# Side-chain replacements in a nanobody designed against ribosome-binding factor A

The target was bacterial ribosome-binding factor A: MRQRQERLSALIREEISEILLRRVKDPRISSFLVITEVKMSKDLRYAHIYVSVYGSEEEKKQTMQGLESAKGFIRSELGKDLRIRFVPEIFFELDDSLEKGDRILRKLKELGLEDEQDSE

The starting binder was this nanobody: EVQLVESGGRLVRTGGSLRLSCAASGYTSSNYVDGWFRQAPGKEREVVAAITALNAGTWYADSVKGRFTISRDNAKNTVYLQMNSLKPEDTAVYYCARLLYYYDSSARPREKAYWGQGTQVTVSS

Predicted complex (target, then binder):
Amino acid sequence: MRQRQERLSALIREEISEILLRRVKDPRISSFLVITEVKMSKDLRYAHIYVSVYGSEEEKKQTMQGLESAKGFIRSELGKDLRIRFVPEIFFELDDSLEKGDRILRKLKELGLEDEQDSE
Amino acid sequence: EVQLVESGGRLVRTGGSLRLSCAASGYTSSNYVDGWFRQAPGKEREVVAAITALNAGTWYADSVKGRFTISRDNAKNTVYLQMNSLKPEDTAVYYCARLLYYYDSSARPREKAYWGQGTQVTVSS
Repeated sequence: MRQRQERLSALIREEISEILLRRVKDPRISSFLVITEVKMSKDLRYAHIYVSVYGSEEEKKQTMQGLESAKGFIRSELGKDLRIRFVPEIFFELDDSLEKGDRILRKLKELGLEDEQDSE
Repeated sequence: EVQLVESGGRLVRTGGSLRLSCAASGYTSSNYVDGWFRQAPGKEREVVAAITALNAGTWYADSVKGRFTISRDNAKNTVYLQMNSLKPEDTAVYYCARLLYYYDSSARPREKAYWGQGTQVTVSS
């Protein structure tokens, strides 16, 4: 049971990312964005999708509004693709650290400072 | 495994234009950001532009904003950096990199960077 649940959780995470990246076409989601984590509840009823967005507060707001508008579409596509009995409810969360910095931009700046030895 | 190959670096005069290319190969998910970095002699490598796969969101460092444009051709799996109004201080080796977000075999979220070899841009007075 736990192994089946973990396998389904991984499939849902991968498919949500694919749907969002390839199928969602909302112009409000044109800001600098990556999916940093998709956290599934243990009962698979809920998916919390963490995104890192770079931009002004207004650009972040527009992105989150576009993602909110896309929830129904994403759930519909997920149900079709995976043919699961219960499609999780989807919640988008802005991945905002305590430092309120953009995680993506911070990581890119850190990469610039790293030696070429980092090849994992 | 992702492989990145830069091209297009050369000598240009101040005020000139140049387009760099970064051809990517290898299959990955679409959850990544590509960046152009540069390193001038004696300086630390810095990110100057970035573009996400999702909806092609872009970012630019203040030193190049308005002069450089990053873009992507998904059919060719190639990222470009259009550099206009070049200045001598833009002289550097330019690198492309891809920061990939993925889950490891233990289902832990991970990040991995892939780098190209670099291409030299020299802007003469």

All structures, and the effect of each replacement, were inferred by computation rather than measured.

## The CDR loops at the interface

Round 1 changed binder Leu99 to Lys and Tyr103 to Phe in CDR3 (numbering is sequential along each chain), giving a far weaker predicted binder than the starting baseline. Leu99 had rested against target Lys107 and Leu111, while Tyr103 had met target Arg13 and hydrogen-bonded to the Val38 backbone. The variant could not be placed reliably. A positive charge beside target Lys107 may have been unfavorable, but the two replacements were not separated.

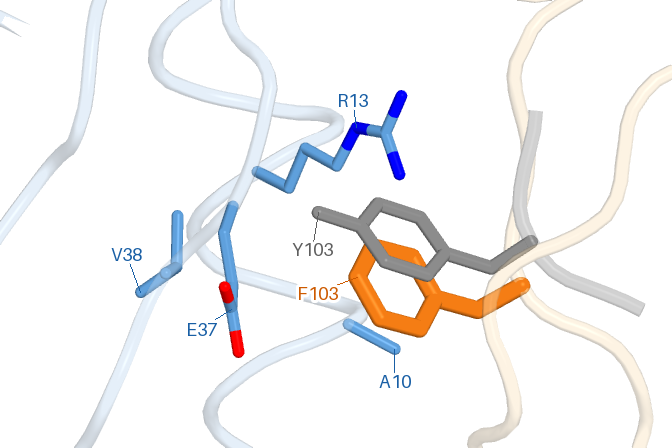
Binder Tyr103 to Phe, with the old side chain gray, the new one orange, and target residues including Arg13 and Val38 blue. Only one of the repeated predictions is pictured each time, with dashes for its possible hydrogen bonds; some don't hold up in repeat predictions, and the text doesn't count them.

In round 2, the variant with Asn31 to Thr in CDR1 and Thr52 to Phe in CDR2 was modelled to bind less favorably than the baseline. Asn31 had touched target Ile35 and hydrogen-bonded to its backbone, and Thr52 had lain against target Phe32. The new binding geometry was too uncertain to show which contact suffered.

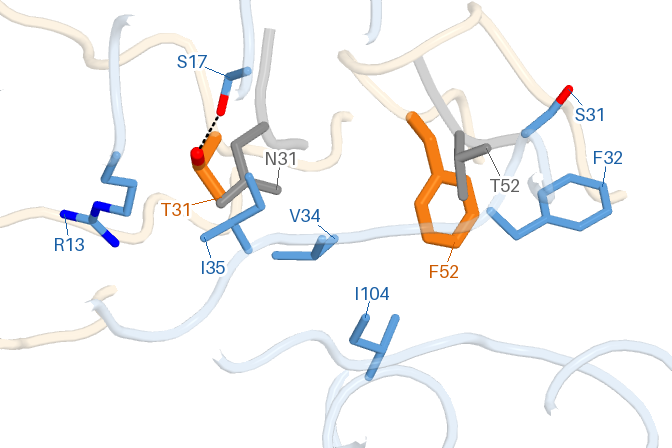
Binder Thr52 to Phe and Asn31 to Thr, with target Phe32 and Ile35.

Round 3, binder Asn31 to Val alone, was flagged for a large predicted loss of affinity. No dependable pose emerged, but valine has no polar side-chain group, which suggested that the hydrogen bond to the target Ile35 backbone mattered.

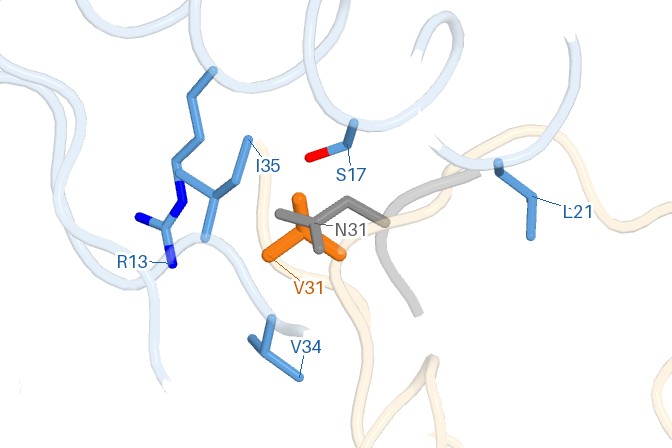
Binder Asn31 to Val, with target Leu21, Val34 and Ile35.

The binder with Thr52 to Ile, in round 4, was predicted to be far weaker than the baseline. Its position on the target was unresolved. Isoleucine keeps threonine's branching but adds bulk and lacks the hydroxyl, so the space beside target Phe32 may favor a small, polar residue.

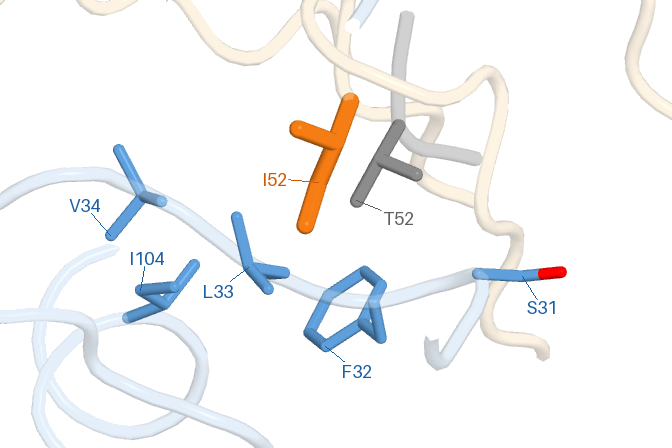
Binder Thr52 to Ile, with target Ser31, Phe32 and Leu33.

## CDR2 and CDR3 along the target's strands and helices

Round 5 combined Leu54 to Ile in CDR2 with Tyr101 to Leu and Tyr103 to Phe in CDR3. This variant bound more favorably in the modelled complex and became the baseline. Leu54 had only grazed target Leu21, whereas Ile54 settled among target Ser17, Leu20, Leu33, Val34 and Ile35 and formed a backbone-to-backbone hydrogen bond with Leu21. Leu101 kept target Val34 but lost Thr36, and Phe103 kept target Arg13, added Ala10 and gave up the Val38 bond. Elsewhere, binder Glu111 lost its salt bridge to target Lys107. Seating Ile54 in a largely nonpolar patch was a plausible source of the gain, although no replacement was isolated.

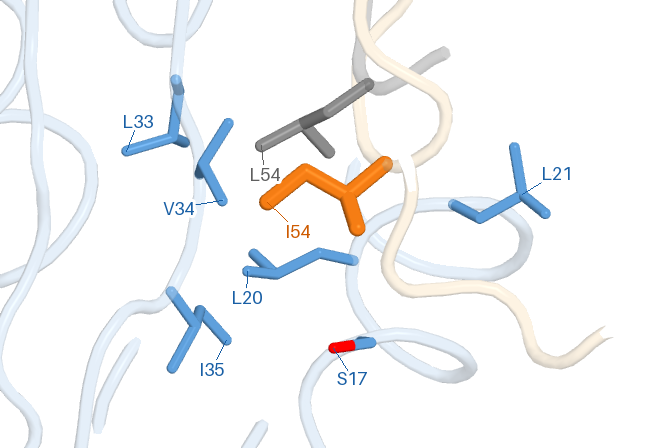
Binder Leu54 to Ile, with target Leu20, Leu21, Leu33 and Ile35.

Round 6, binder Ile54 to Val, Leu99 to Ile and Glu111 to Ile, signalled a large loss of computed affinity. The replacements shortened the side chain in that nonpolar patch, moved a branch point beside target Lys107, Leu108 and Leu111, and removed the carboxylate paired with target Arg103. Without a trustworthy pose, any of these could have been responsible.

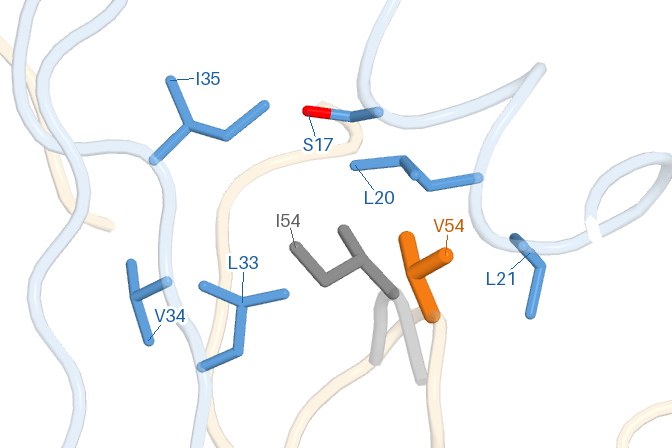
Binder Ile54 to Val, laid onto the earlier design's pose, with target Leu20, Leu33 and Ile35.

In round 7, the binder with Phe103 to Tyr and Ala107 to Val in CDR3 was predicted to be stronger than the baseline, and both replacements were carried forward. Tyr103 touched target Ala10 and Arg13, as phenylalanine had. Val107 retained alanine's contact with target Glu6 and also reached Arg7. The larger side chain may have covered more of those residues' aliphatic portions, though the restored tyrosine could also have contributed.

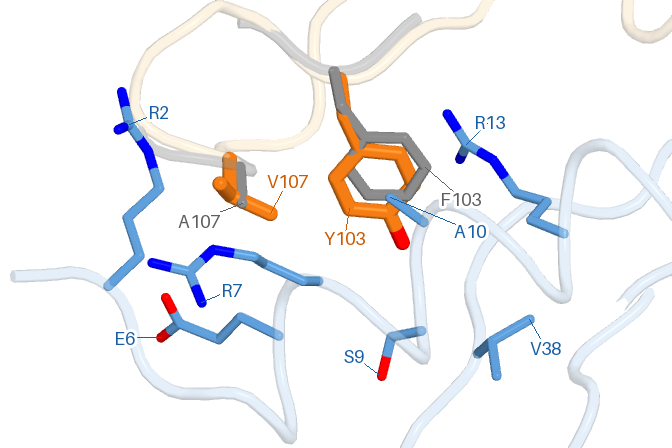
Binder Phe103 to Tyr and Ala107 to Val, with target Glu6, Arg7, Ala10 and Arg13.

The round 8 variant, with Gly57 to Ala in CDR2 and Tyr103 to Glu and Val107 to Gly in CDR3, was modelled to bind far less favorably than the baseline. Ala57 lay against target Ser31 and Phe32, which glycine had only brushed. Glu103 formed a salt bridge with target Arg13 but lost Ala10, and Gly107 made no persistent contact. The new charge pair apparently could not offset the other changes, which included removing an aromatic ring and probably making CDR3 more flexible.

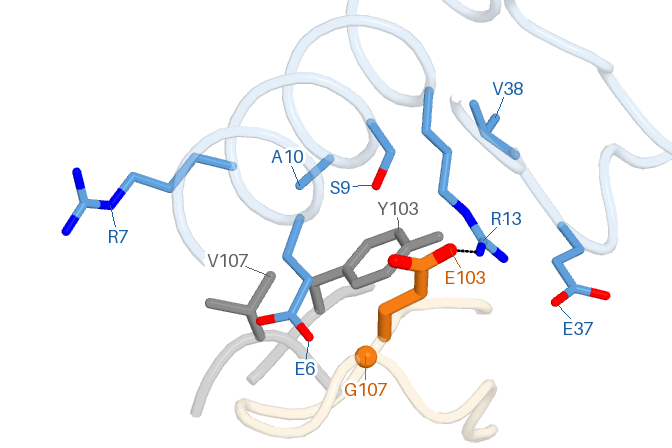
Binder Tyr103 to Glu and Val107 to Gly, with target Glu6, Arg7, Ala10 and Arg13.

Round 9, binder Thr52 to Val, Asn55 to Asp and Leu99 to Phe, was flagged for a steep fall in predicted affinity. In the baseline, Thr52 had contacted target Phe32, Leu33 and Val34, Asn55 had hydrogen-bonded to the backbone of target Ile29 and Ser31, and Leu99 had met target Lys107 and Leu108. The variant had no well-defined placement. Aspartate cannot donate hydrogen bonds as asparagine does, which was one possible cause among several.

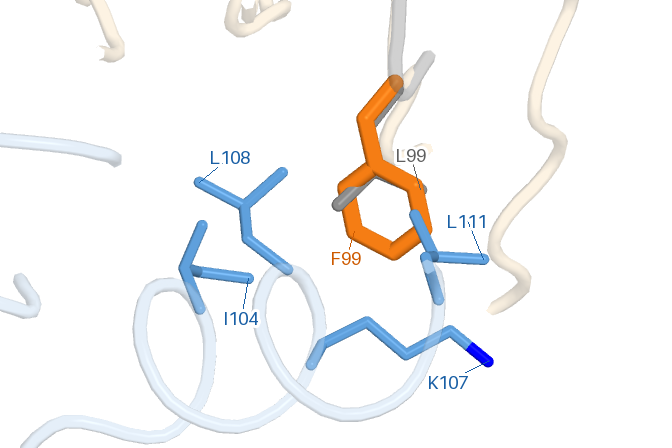
Binder Leu99 to Phe, laid onto the earlier design's pose, with target Lys107, Leu108 and Leu111.

Round 10 returned binder Leu101 to Tyr and gave a weaker predicted binder than the baseline. Tyr101 still touched target Val34, and its backbone gained a hydrogen bond to target Arg13. However, binder Leu99 exchanged target Leu108 for Leu111, and binder Val107 lost target Arg7. The smaller aliphatic residue seemed to suit this site better, perhaps because the ring shifted the rest of CDR3.

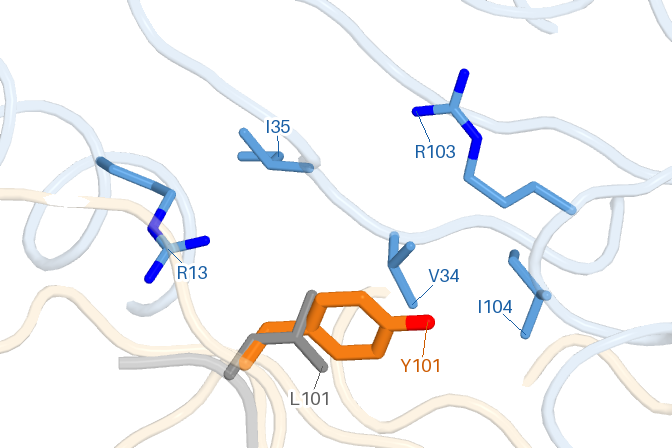
Binder Leu101 to Tyr, with target Arg13, Val34 and Ile104.

## Polar contacts of CDR3 and CDR2

In round 11, the variant with Glu111 to Gln in CDR3 was computed to bind less favorably than the baseline. Glu111 had formed a salt bridge with target Arg103, whereas Gln111 merely leaned on target Lys107. Because the two side chains are similar in size, the result pointed to the value of a negative charge facing this basic stretch of helix.

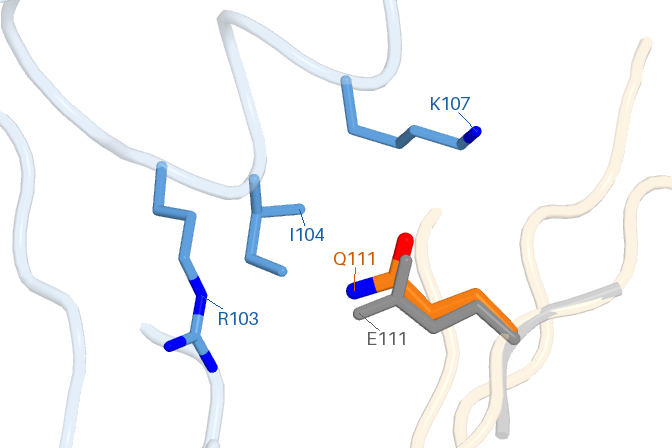
Binder Glu111 to Gln, with target Arg103 and Lys107.

Round 12, Asn55 to His in CDR2, registered a predicted gain in affinity and supplied the new baseline. Asparagine's hydrogen bonds to the backbone of target Ile29 and Ser31 gave way to one between histidine and the target Leu21 backbone, with His55 also resting on Ser31. In CDR1, binder Ser30 left target Glu14 and Ser17, touched Leu21, and hydrogen-bonded to Glu18 and Arg22. The benefit may therefore have come from a reseating of both loops.

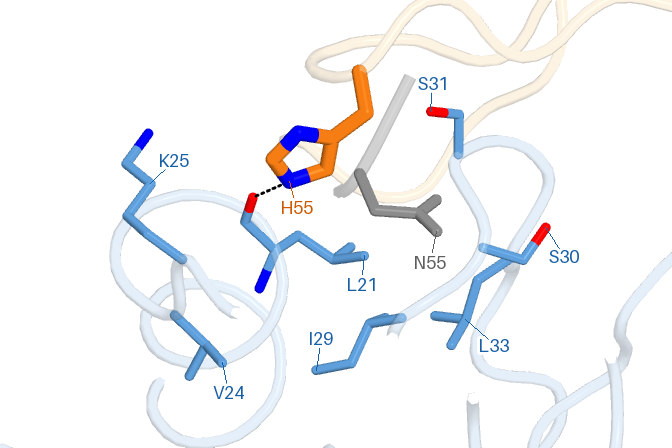
Binder Asn55 to His, with target Leu21, Ile29 and Ser31.

## Packing around CDR1, CDR2 and the base of CDR3

In round 13, the binder with Asn31 to Pro, Ala50 to Ser and Leu101 to Ile, one in each CDR, was expected to be far weaker than the baseline. Asn31 had bonded to the target Ile35 backbone, Ala50 had skimmed target Phe32 and Leu108, and Leu101 had contacted target Val34 and Ile104. No reliable complex was obtained. Proline's inability to donate a hydrogen bond fitted the earlier results at position 31, although the other replacements may also have been costly.

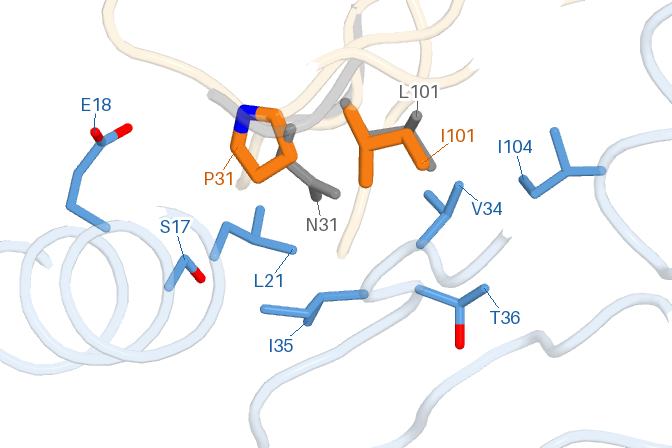
Binder Asn31 to Pro and Leu101 to Ile, laid onto the earlier design's pose, with target Val34, Ile35 and Ile104.

The round 14 variant, with Ser29 to His in CDR1 and Thr52 to Ile in CDR2, bound far less favorably than the baseline in the prediction. Ser29 had scarcely reached target Glu18, while Thr52 had touched target Phe32 and hydrogen-bonded to the Ser31 backbone. The new contacts could not be established, but the result agreed with round 4, where isoleucine alone was poorly tolerated.

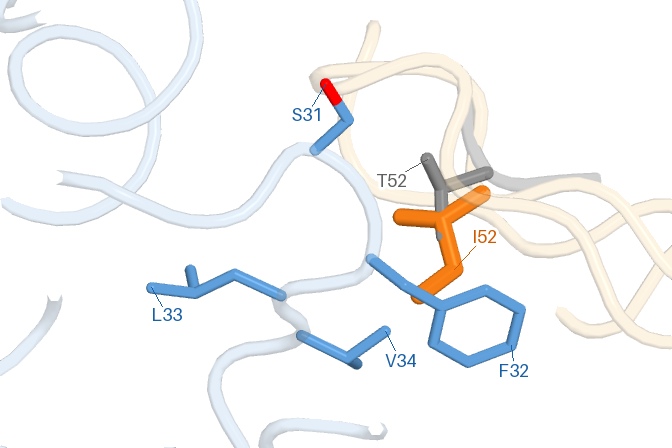
Binder Thr52 to Ile, laid onto the earlier design's pose, with target Ser31 and Phe32.

Round 15, binder Leu99 to Phe alone, was flagged for a large loss of computed affinity. Phe99 kept leucine's contacts with target Lys107, Leu108 and Leu111 and added Ile104. Across the interface, however, binder Ser30 lost hydrogen bonds to target Glu18 and Arg22. The ring may have displaced the nanobody enough to disturb CDR1, despite its additional local contact.

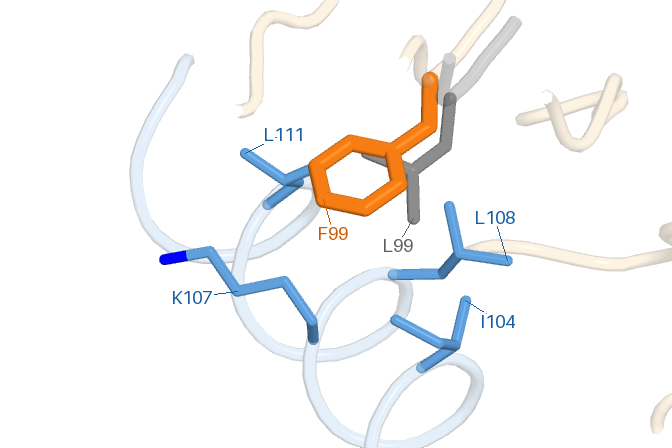
Binder Leu99 to Phe, with target Ile104, Lys107, Leu108 and Leu111.

In round 16, the binder with Ser30 to Leu, Ile54 to Asp and Ala113 to Val was predicted to be far weaker than the baseline. Ser30 had hydrogen-bonded to target Glu18 and Arg22, Ile54 had by this stage lain against that same arginine, and Ala113 had touched target Leu111. Leucine cannot make serine's side-chain hydrogen bonds, but the pose was too uncertain to apportion the loss.

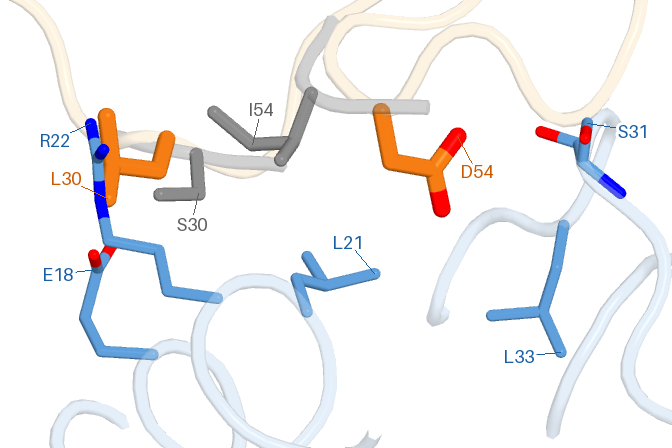
Binder Ser30 to Leu and Ile54 to Asp, laid onto the earlier design's pose, with target Glu18, Leu21 and Arg22.

## The interface as a whole

The best design was that of round 12, which differed from the start by Leu54 to Ile, Asn55 to His, Tyr101 to Leu and Ala107 to Val. Its predicted binding was far better than that of the starting nanobody, and its interface was modelled with moderate confidence.

Its sequence was: EVQLVESGGRLVRTGGSLRLSCAASGYTSSNYVDGWFRQAPGKEREVVAAITAIHAGTWYADSVKGRFTISRDNAKNTVYLQMNSLKPEDTAVYYCARLLLYYDSSVRPREKAYWGQGTQVTVSS

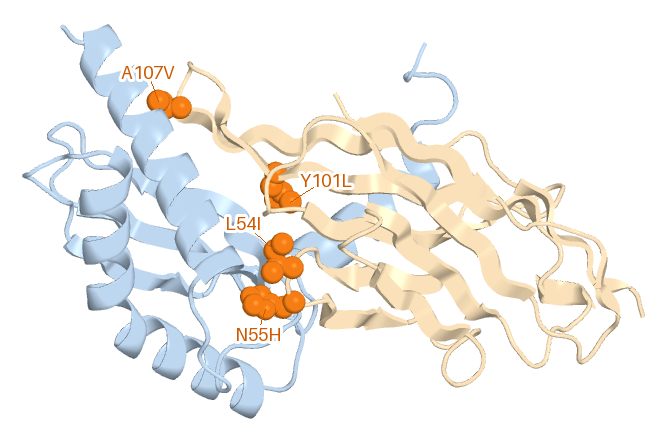
The whole final complex, with the target pale blue, the binder pale orange and the side chains that differ from the start as orange spheres.

The predictions favored a binder with small hydrogen-bonding residues in CDR1 and CDR2: Ser30 facing target Glu18 and Arg22, Asn31 at the target Ile35 backbone, and Thr52 at the target Ser31 backbone. Histidine was preferred to asparagine at binder position 55. In CDR3, they favored Leu99 against target Lys107, Leu108 and Leu111, Leu101 against target Val34 and Ile104, and an acidic Glu111 opposite target Arg103 and Lys107. Binder Ile54, Val107 and an aromatic residue at 103 were supported only in combination with other replacements. Framework residues Phe37, Val47 and Trp115 covered the target helix around Leu108 and Leu111, and binder Trp59 met target Phe32, but none was varied.

The predictions argued against aromatic rings at binder positions 99 and 101, larger nonpolar residues at 52, replacing Asn31, and neutralizing Glu111. An extra local contact was not sufficient, and they generally favored side chains that fitted their own site while preserving or adding hydrogen bonds in the other loops.